# Reading a Binding Site: An Antibody Fv on a PepSY Domain

The target is a PepSY domain-containing protein from bacteria, perhaps one domain of a longer chain. The binder is an antibody Fv, a heavy and a light variable domain.

Target sequence: MPDRTTLCVGDRIRLLAVPACDLAQREREIAAGNVNPNATATVIERIIANDPIVTIERVDKFGAAWFEVEFAEADGIHYHSLTILDDESWERLDP

Starting design: VH: QVQLQESGPGLVAPSQSLSITCTVSGFSLSEARMNWVRQPPGKGLEWLGMIFRKGDPIYNSALKSRLSISKDNSKSQVFLKMNSLHTDDTARYYCARLQSYALNYWGQGTTVTVSS VL: DIVLTQSPASLSASVGETVTITCRASGNLDDKVAWYQQKQGKSPQLLVYYADELGDGVPSRFSGSGSGTQYSLKINSLQPDDFGSYYCQHSGSTKITFGGGTKLEIK

Modelled complex:
């Protein structure tokens, strides 16, 4: 089990999959009306498809590590910020 | 130590242009998303725009025709230009860094007064 | 475009009291909500981000909560240093929106 508490700003990781909780949230949104699916799962899928390697940019006082991405959409550049979970969705890259 | 500092003209005449510089230190500007926010006297905060890491800007749609945001990563500077000034543009102008969907570092702001 | 409606616009409270400020949105914010404190003559300072995460150095008497279209900032045990204005903010992928602000005066 990867441990996010060892991550520091500047560390690089590879995203492997959408976290199970974000997939479950997408399923709940679909069941509730399927109008606005969970955007987090879609963002992570796009990151993995484009460039799954991200850099840790902030570690907050509770130990959560955050990374940020920009990628092109039809209507311009979009910004997203996401946190790392203690799960199998990522792996640390060597320095 | 993260620091942001705005420098602007102080007093500007209507119909002229405003130029403000935000100088940053303690982080690499090339890795940051920088924002401009203004606050008229006694009023709330108004977002003006953001410049992405790669240098593409986006703007508040109500002001887009008059705004230009740019940066020079090597000088650690972000620039705001606003054309065709009105007295309603009198405000304190801030630069701020966006991380984790929040503006977690702010400059002290610089006051710009638009008056004839 | 998302519209943020902040309430109350102003309030007065005594030291030691607990207050709650509310931010309502015209659409789902997906917890991408921040709260700022601005003391007279100073820059805004981050209190809460991502709906309920405390910013660095922020005392635990501040807390954020909410989901969907309604979010709140709670201040327990008000201190004299807590007076000022408070703003909610939403960050989308391409724009930032602020609430109208709440002025907190301490008796």
């Amino acid at each position: 089990m990867p441990d996010r508490t060892t991550l520091c700003v500047g560390d690089r990781i590879r995203l492997l999959a959408v976290p199970a909780c974000d997939l479950a949230q997408r399923e709940r949104e679909i069941a509730a009306g399927n109008v606005n699916p969970n955007a987090t799962a879609t963002v992570i899928e796009r990151i993995i498809a484009n460039d799954p390697i991200v850099t840790i940019e902030r570690v907050d006082k509770f130990g959560a590590a955050w990374f940020e991405v920009e990628f092109a959409e039809a209507d311009g550049i979009h910004y997203h910020s996401l946190t790392i979970l203690d799960d199998e969705s990522w792996e640390r890259l060597d320095p | 130590q993260v620091q942001l500092q705005e420098s602007g003209p102080g007093l500007v005449a209507p119909s002229q242009s405003l130029s403000i510089t935000c100088t940053v230190s303690g982080f690499s500007l090339s890795e940051a998303r920088m924002n401009w926010v203004r606050q008229p006297p006694g009023k709330g905060l108004e977002w003006l725009g953001m410049i992405f890491r790669k240098g593409d800007p986006i703007y508040n749609s109500a002001l887009k025709s008059r705004l230009s945001i740019s940066k020079d990563n090597s000088k650690s500077q972000v620039f705001l230009k606003m054309n065709s000034l009105h007295t309603d543009d009198t405000a304190r102008y801030y630069c701020a860094r966006l991380q984790s969907y929040a503006l977690n570092y702010w400059g002290q702001g610089t006051t710009v007064t638009v008056s004839s | 475009d998302i519209v943020l409606t902040q309430s109350p616009a102003s309030l007065s409270a005594s030291v030691g009291e607990t207050v709650t400020i509310t931010c309502r949105a015209s659409g789902n914010l997906d917890d991408k909500v921040a709260w700022y404190q601005q003391k007279q003559g100073k820059s805004p300072q981050l209190l809460v981000y991502y709906a309920d995460e405390l910013g660095d150095g922020v005392p635990s008497r501040f807390s954020g909560s909410g989901s969907g279209t309604q979010y709140s900032l709670k201040i327990n045990s008000l201190q004299p240093d807590d007076f000022g204005s408070y703003y909610c903010q939403h960050s989308g992928s391409t724009k930032i929106t602020f609430g109208g602000g709440t002025k907190l005066e301490i008796k």

Numbering runs sequentially along each chain. Binder residues carry the prefix H: or L:, and residues without a prefix belong to the target. Structures and binding effects here are all computed estimates, and only experiments could confirm them.

How does the starting design sit? It lies across neighbouring strands of the target. On the heavy chain, H:R33 and H:R53 reach an acidic patch, E57, E68 and E70, while H:F52 packs against E70, I77 and Y79. H:Y101 covers Y79, H80 and S81, and H:S100 meets W66. The light chain takes the other side: L:Y49 rests on R58, L:Y50 on W66, and L:S93 and L:T94 on H78. One awkward spot is L:E53, which sits near D60, acid facing acid.

## The heavy-chain loops and the acidic patch

Q: Does H:R53->E in CDR-H2, made together with H:Y101->R in CDR-H3, make this a better binder?

A: No, a far worse one is predicted, and the current lead stays as it was. H:R53 forms salt bridges with E57 and E68, packs on E70 and bonds to it through its backbone. H:Y101 packs on Y79, H80 and S81, and its side chain hydrogen-bonds to the backbone of S81. The model finds no reliable placement for the variant, so its new contacts cannot be read. A likely factor is charge, since glutamate would bring a negative side chain to an acidic patch, but the pair cannot be split.

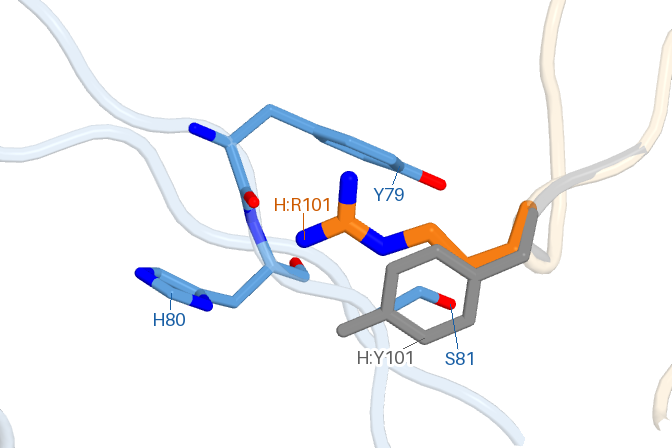
H:Y101->R laid onto the earlier design's pose, with the old side chain in gray, the new one in orange and target residues Y79, H80 and S81 in blue. Here and below, any dashes link polar atoms that lie close in one sampled model; the description keeps to bonds found in a majority of the models.

Q: Judge the H:I58->T variant, a single replacement in CDR-H2: does predicted binding to the target drop?

A: No, it climbs, and this design becomes the current lead. Yet neither the isoleucine nor the threonine holds a lasting contact with the target. The one listed change is elsewhere, where L:L54 stops packing on K61. The contacts do not explain the gain.

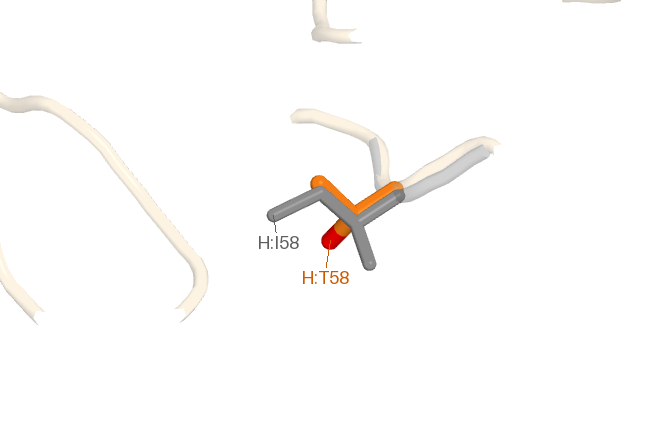
H:I58->T in close-up, with no target residue near enough to be drawn.

Q: Is the variant with H:R33->V in CDR-H1 and L:G92->R in CDR-L3 a weaker or stronger partner for the target?

A: Much weaker, it appears from the prediction, so the current lead is kept. H:R33 makes salt bridges with E57, E68 and E70 and packs on E68, E70 and Y79; valine keeps only the packing on Y79. L:G92 grazes Y79, and the arginine there finds no stable partner. L:Y49 gains a hydrogen bond to R58 and L:S93 now packs on Y79, while H:E31 ends up near E57, like charge to like. Valine cannot form salt bridges, but this pair alone does not show which replacement does the harm.

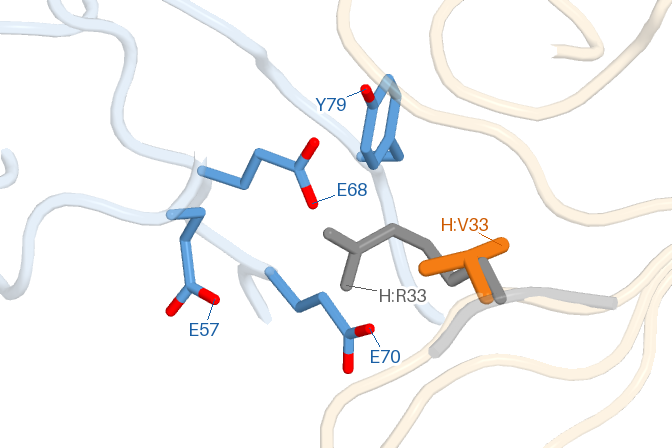
H:R33->V in close-up, with target residues E57, E68, E70 and Y79.

## CDR-H3 and its neighbours

Q: May I ask you to tell me whether the variant with H:N104->R in CDR-H3 and L:N28->Q in CDR-L1 binds the target less or more avidly than the current lead?

A: Less avidly, the model predicts, and the lead does not change. H:N104 only brushes R58. Arginine in its place brings a second positive charge close to R58, and repulsion is a plausible reason for the loss. L:Y49 does gain a hydrogen bond to R58. Position L:28 has no lasting contact before or after, though its share in the result is not isolated.

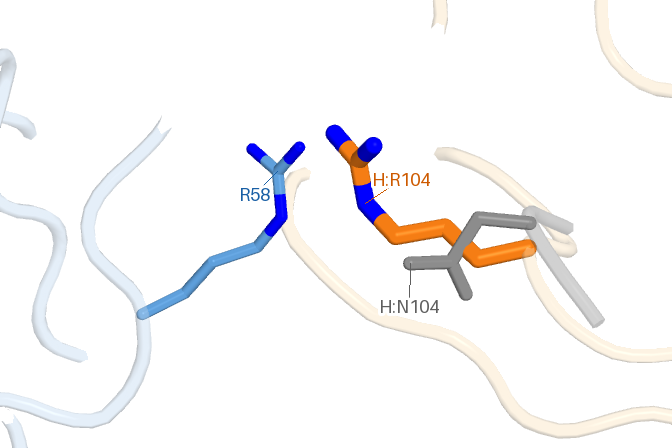
H:N104->R in close-up, with target residue R58.

Q: Does H:E31->Y in CDR-H1, joined by H:Y101->A in CDR-H3, make this a better binder?

A: No, a far worse one by prediction, and the current lead stands. H:E31 has no stable contact to lose. H:Y101 has many: packing on Y79, H80 and S81, a backbone hydrogen bond to Y79, and a side-chain hydrogen bond to the backbone of S81. No trustworthy pose emerges for the variant. Alanine is probably too small to replace the tyrosine's packing, though the tyrosine placed at H:31 may also contribute.

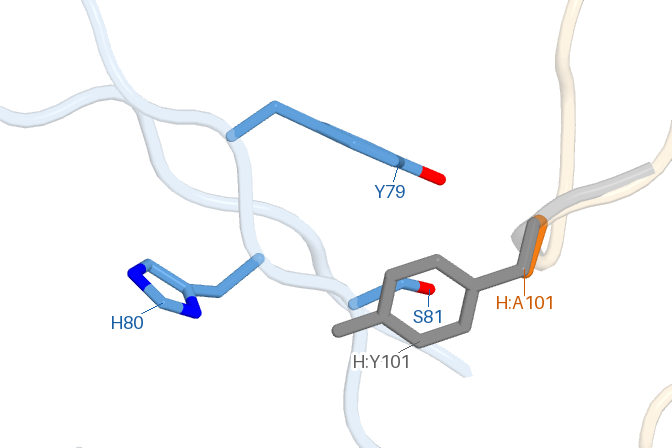
H:Y101->A laid onto the earlier design's pose, with target residues Y79, H80 and S81.

Q: Judge the variant with H:R53->D in CDR-H2 and H:N104->D in CDR-H3: does predicted binding to the target drop?

A: Yes, it drops a long way, and the current lead is retained. In the lead, H:R53 has a salt bridge with E57 and a backbone hydrogen bond to E70, while H:N104 lightly touches R58. The variant's placement is too uncertain to read. Aspartate at H:53 would swap attraction to E57 for repulsion, a reasonable inference that also fits the glutamate tried there. Both acids at this position, however, came with a partner replacement.

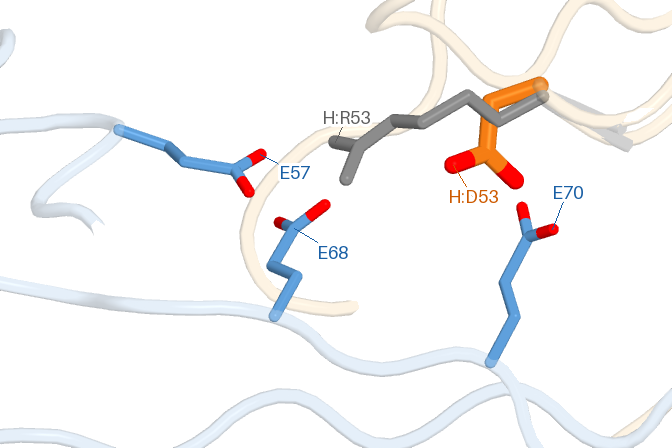
H:R53->D laid onto the earlier design's pose, with target residues E57, E68 and E70.

Q: Is the variant with H:R33->D in CDR-H1 and H:S100->R in CDR-H3 a weaker or stronger partner for the target?

A: Far weaker, it appears from the model, and the lead is unchanged. H:R33 holds E57, E68 and E70 by salt bridges. H:S100 hydrogen-bonds to R58, packs on W66, and uses its backbone to bond with E68 and Y79. Again the model offers no dependable pose. Both new charges look misplaced, an acid facing acids and an arginine beside R58, but their effects cannot be separated.

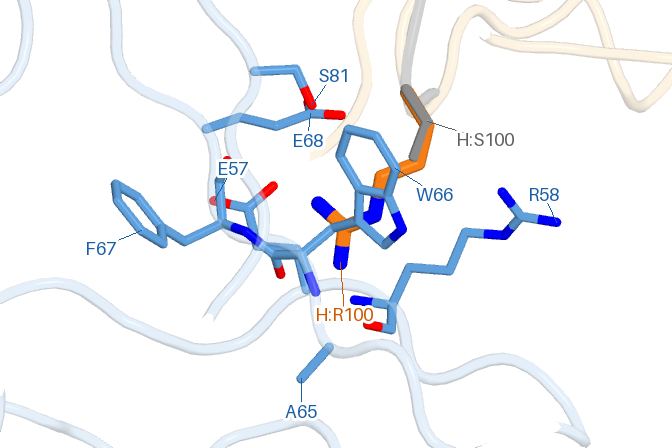
H:S100->R laid onto the earlier design's pose, with target residues E57, R58, A65, W66, F67, E68 and S81.

## The light-chain side and position H:33

Q: May I ask you to tell me whether the variant with L:D30->N in CDR-L1 and L:Y50->L in CDR-L2 binds the target less or more avidly than the current lead?

A: Less avidly, according to the prediction, so the lead carries on unaltered. L:D30 makes a passing touch on N36, which asparagine loses. L:Y50 packs on W66, and leucine still does. The neighbouring L:Y49, however, no longer packs on W66. Leucine lacks an aromatic ring to offer the tryptophan, which may matter here, though the two replacements are not tested apart.

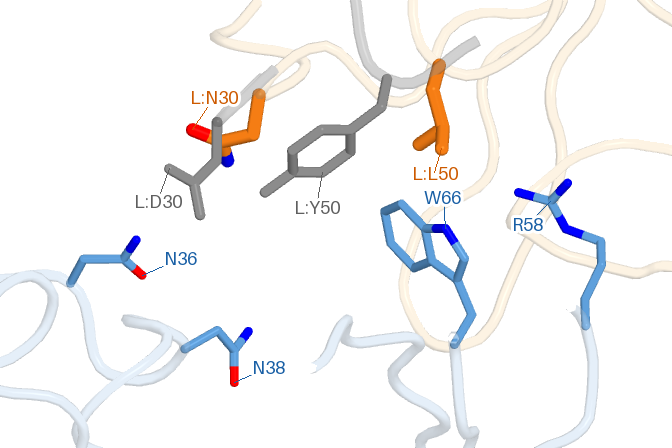
L:Y50->L and L:D30->N in close-up, with target residues N36, N38, R58 and W66.

Q: Does H:R33->V in CDR-H1, this time on its own, make this a better binder?

A: No, it is predicted to be no different, and the current lead stays. Valine gives up the salt bridges with E57, E68 and E70 and keeps the packing on Y79. H:S100 also loses its backbone hydrogen bond to E68. In return, H:R53 gains a salt bridge with E70 and L:Y49 a hydrogen bond to R58, which may offset the loss. Set this beside the earlier pair: with valine alone neutral, the large fall there seems to depend on L:G92->R.

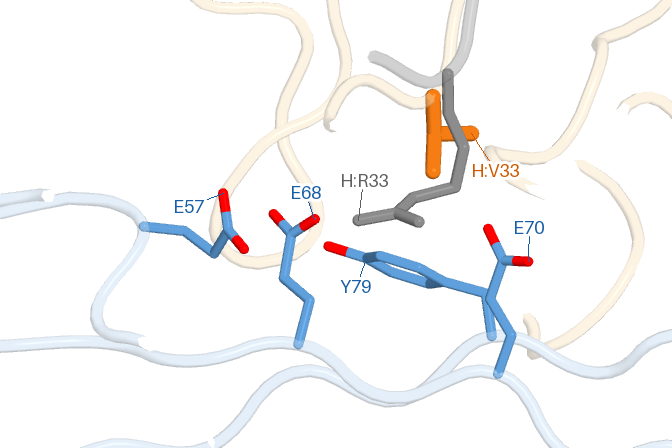
H:R33->V in close-up, with target residues E57, E68, E70 and Y79.

Q: Judge the L:T94->A variant, a single replacement in CDR-L3: does predicted binding to the target drop?

A: No, it holds steady, and the lead is not replaced. Threonine packs on H78, and so does alanine, so this spot seems to ask for little more than a small side chain. Elsewhere the changes run both ways. L:Y49 gains a hydrogen bond to R58 but loses one to D60, and L:S91 gains one to Y79. H:S100 loses its packing on W66 and its backbone bond to Y79.

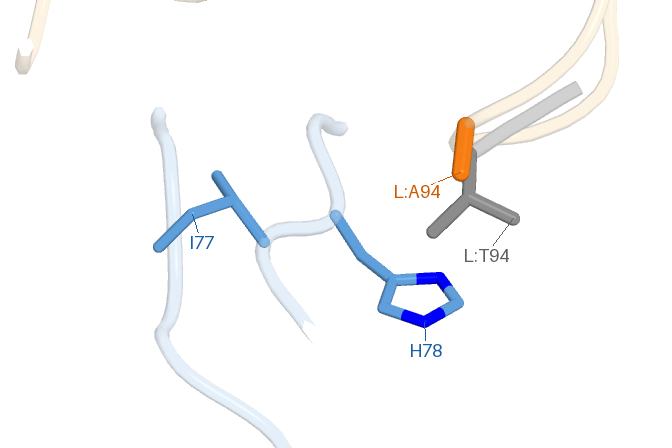
L:T94->A in close-up, with target residues I77 and H78.

## Around R58 and Y79

Q: Is the variant with H:E31->K in CDR-H1 and H:Q99->L in CDR-H3 a weaker or stronger partner for the target?

A: Stronger, it appears from the prediction, and this design becomes the current lead. H:Q99 only skims E57, R58, E68 and Y79, whereas leucine packs on R58. H:N104 also gains a hydrogen bond to R58. Position H:31 shows no lasting contact with either residue. Leucine's larger nonpolar surface may favour packing over glancing touches, but the lysine could share the credit.

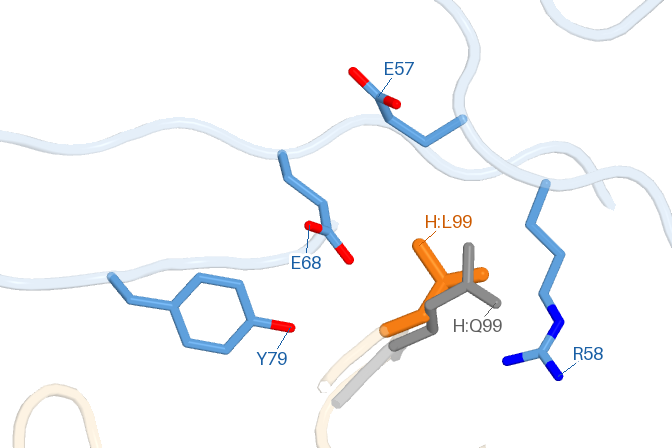
H:Q99->L in close-up, with target residues E57, R58, E68 and Y79.

Q: May I ask you to tell me whether the variant with H:N104->H in CDR-H3 and L:S93->G in CDR-L3 binds the target less or more avidly than the current lead?

A: Less avidly, the model suggests, and the lead remains. H:N104 loses its hydrogen bond to R58 when it becomes histidine. L:S93 packs on H78 and bonds to the backbone of Y79 through its side chain; glycine, with no side chain to offer, keeps only the backbone-to-backbone bond with Y79. The damage spreads: H:L99 no longer packs on R58, and H:S100 and H:Y101 lose backbone bonds to Y79. New contacts from H:M50 and L:S91 to Y79, and from L:Y49 to R58, do not appear to make up for it.

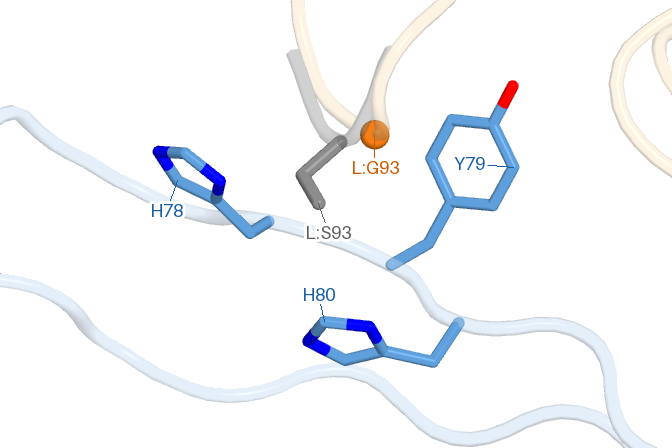
L:S93->G in close-up, with target residues H78, Y79 and H80.

Q: Does H:Y101->V in CDR-H3, paired with L:E53->G in CDR-L2, make this a better binder?

A: No, a worse one is predicted, so the current lead survives. Valine keeps the backbone hydrogen bond to Y79 and some packing there, but loses H80 and S81. It is smaller than tyrosine and has no hydroxyl, a likely part of the cost. L:E53->G removes the like-charge approach to D60, yet any benefit is hidden by the pairing. H:S100 also stops packing on W66, and L:S93 trades its side-chain bond to the backbone of Y79 for one to H78.

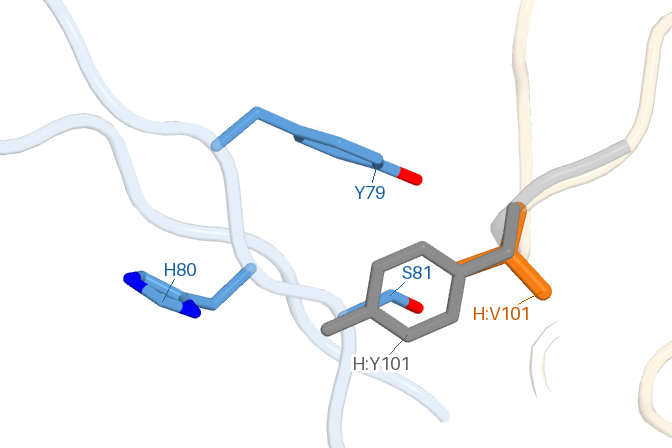
H:Y101->V in close-up, with target residues Y79, H80 and S81.

## From the acidic patch to I77

Q: Judge the variant with H:R33->P in CDR-H1 and H:Y101->N in CDR-H3: does predicted binding to the target drop?

A: Yes, it drops sharply, and the lead is kept. Proline retains packing on Y79 but loses the salt bridges with E68 and E70. Asparagine at H:101 keeps the backbone bond to Y79 and none of the tyrosine's packing, perhaps because it lacks an aromatic ring. H:N104 also lets go of R58, and L:S93 loses its bond to the backbone of Y79. H:R53 and H:K54 gain side-chain bonds to the backbones of E68 and E70, and H:L99 packs on E68, evidently without rescuing the design.

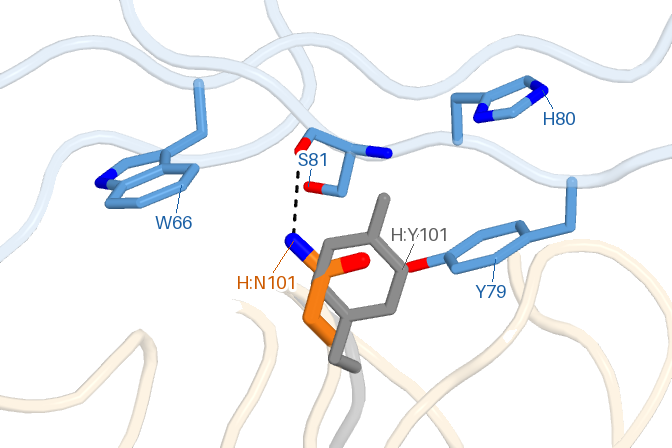
H:Y101->N in close-up, with target residues W66, Y79, H80 and S81.

Q: Is the variant with H:D56->R in CDR-H2 and H:S100->D in CDR-H3 a weaker or stronger partner for the target?

A: Much weaker, it appears from the model, and the current lead stays in place. H:D56 packs on I77. H:S100 hydrogen-bonds to R58, packs on R58 and W66, and makes backbone bonds to E68 and Y79. The variant has no pose firm enough to interpret. An acid at H:100 might suit R58 but not E68, so the old contacts do not settle the cause.

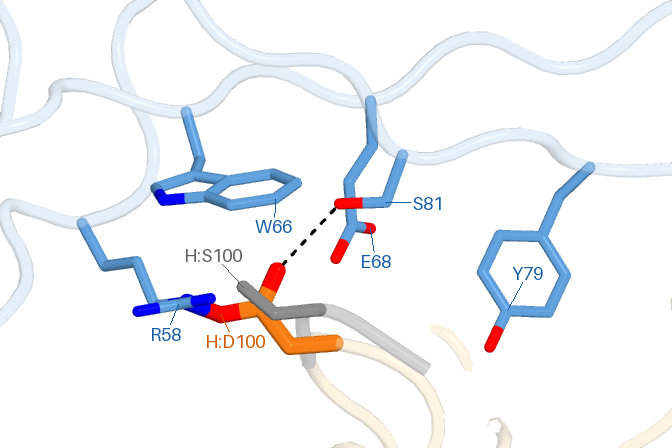
H:S100->D laid into the site in close-up, with target residues R58, W66, E68, Y79 and S81.

Q: May I ask you to tell me whether the variant with H:R33->F in CDR-H1 and H:D56->K in CDR-H2 binds the target less or more avidly than the current lead?

A: More avidly, the model predicts, and this design takes over as the current lead. Phenylalanine gives up the salt bridges with E68 and E70 but still packs on both and on Y79, where its aromatic ring is a plausible fit. Lysine at H:56 packs on I77, as aspartate did. Nearby, H:F52 now packs on H78, and H:R53 packs on E68 and bonds to its backbone. L:S93 loses its bond to the backbone of Y79. Which replacement matters more is not resolved.

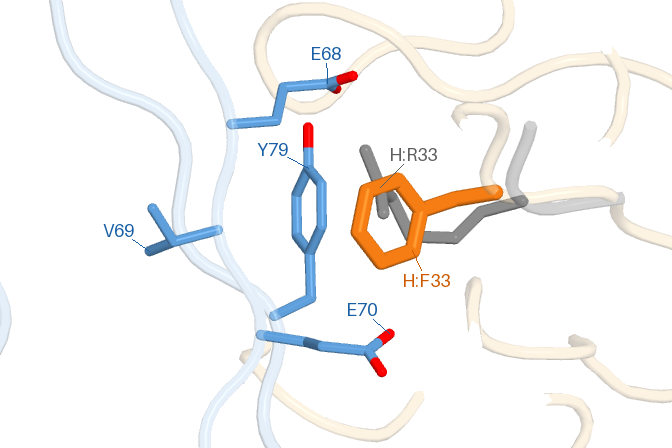
H:R33->F in close-up, with target residues E68, V69, E70 and Y79.

## The finished interface

That last lead is the best design overall, predicted to bind far better than the start. It carries H:T58, H:K31, H:L99, H:F33 and H:K56.

Final design: VH: QVQLQESGPGLVAPSQSLSITCTVSGFSLSKAFMNWVRQPPGKGLEWLGMIFRKGKPTYNSALKSRLSISKDNSKSQVFLKMNSLHTDDTARYYCARLLSYALNYWGQGTTVTVSS VL: DIVLTQSPASLSASVGETVTITCRASGNLDDKVAWYQQKQGKSPQLLVYYADELGDGVPSRFSGSGSGTQYSLKINSLQPDDFGSYYCQHSGSTKITFGGGTKLEIK

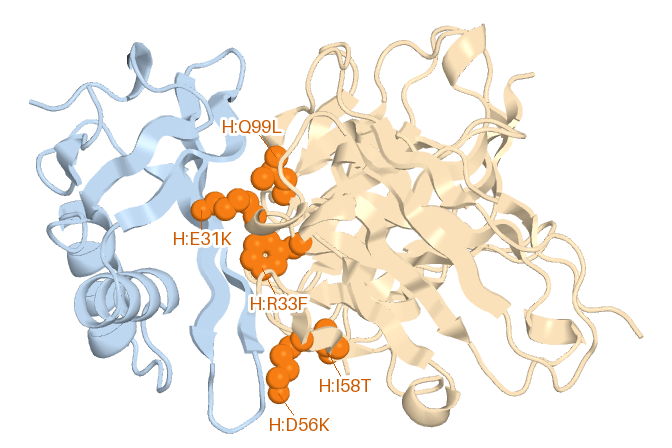
The whole final complex, with the target in pale blue, the binder in pale orange and the side chains that differ from the start as orange spheres.

## What this target wants from a binder

The predictions favor a positive side chain at H:53, where H:R53 meets E57, E68 and E70; both acids tried there came with large losses, though never alone. At H:33 the salt bridges look dispensable. Valine alone is neutral and phenylalanine belongs to a winning pair, while aspartate and proline appear in pairs that fall far.

H:101 favors tyrosine, which covers Y79, H80 and S81. Arginine, alanine, valine and asparagine all accompany losses, each with a partner. H:100 seems to favor a small, neutral serine between R58 and W66, as arginine and aspartate both sit in failing pairs. Near R58, leucine at H:99 and asparagine at H:104 look suitable, with the leucine's credit shared with H:K31. Lysine at H:56 is promising but equally unproven alone, and the gain from H:T58 remains unexplained.

On the light chain, the predictions lean towards aromatic L:Y49 and L:Y50 near W66, and serine at L:93 beside H78 and Y79. L:94 tolerates alanine, whereas arginine at L:92 looks risky. The things to avoid are new acids facing E57, E68 and E70, extra positive charge crowding R58, and small or polar stand-ins for H:Y101.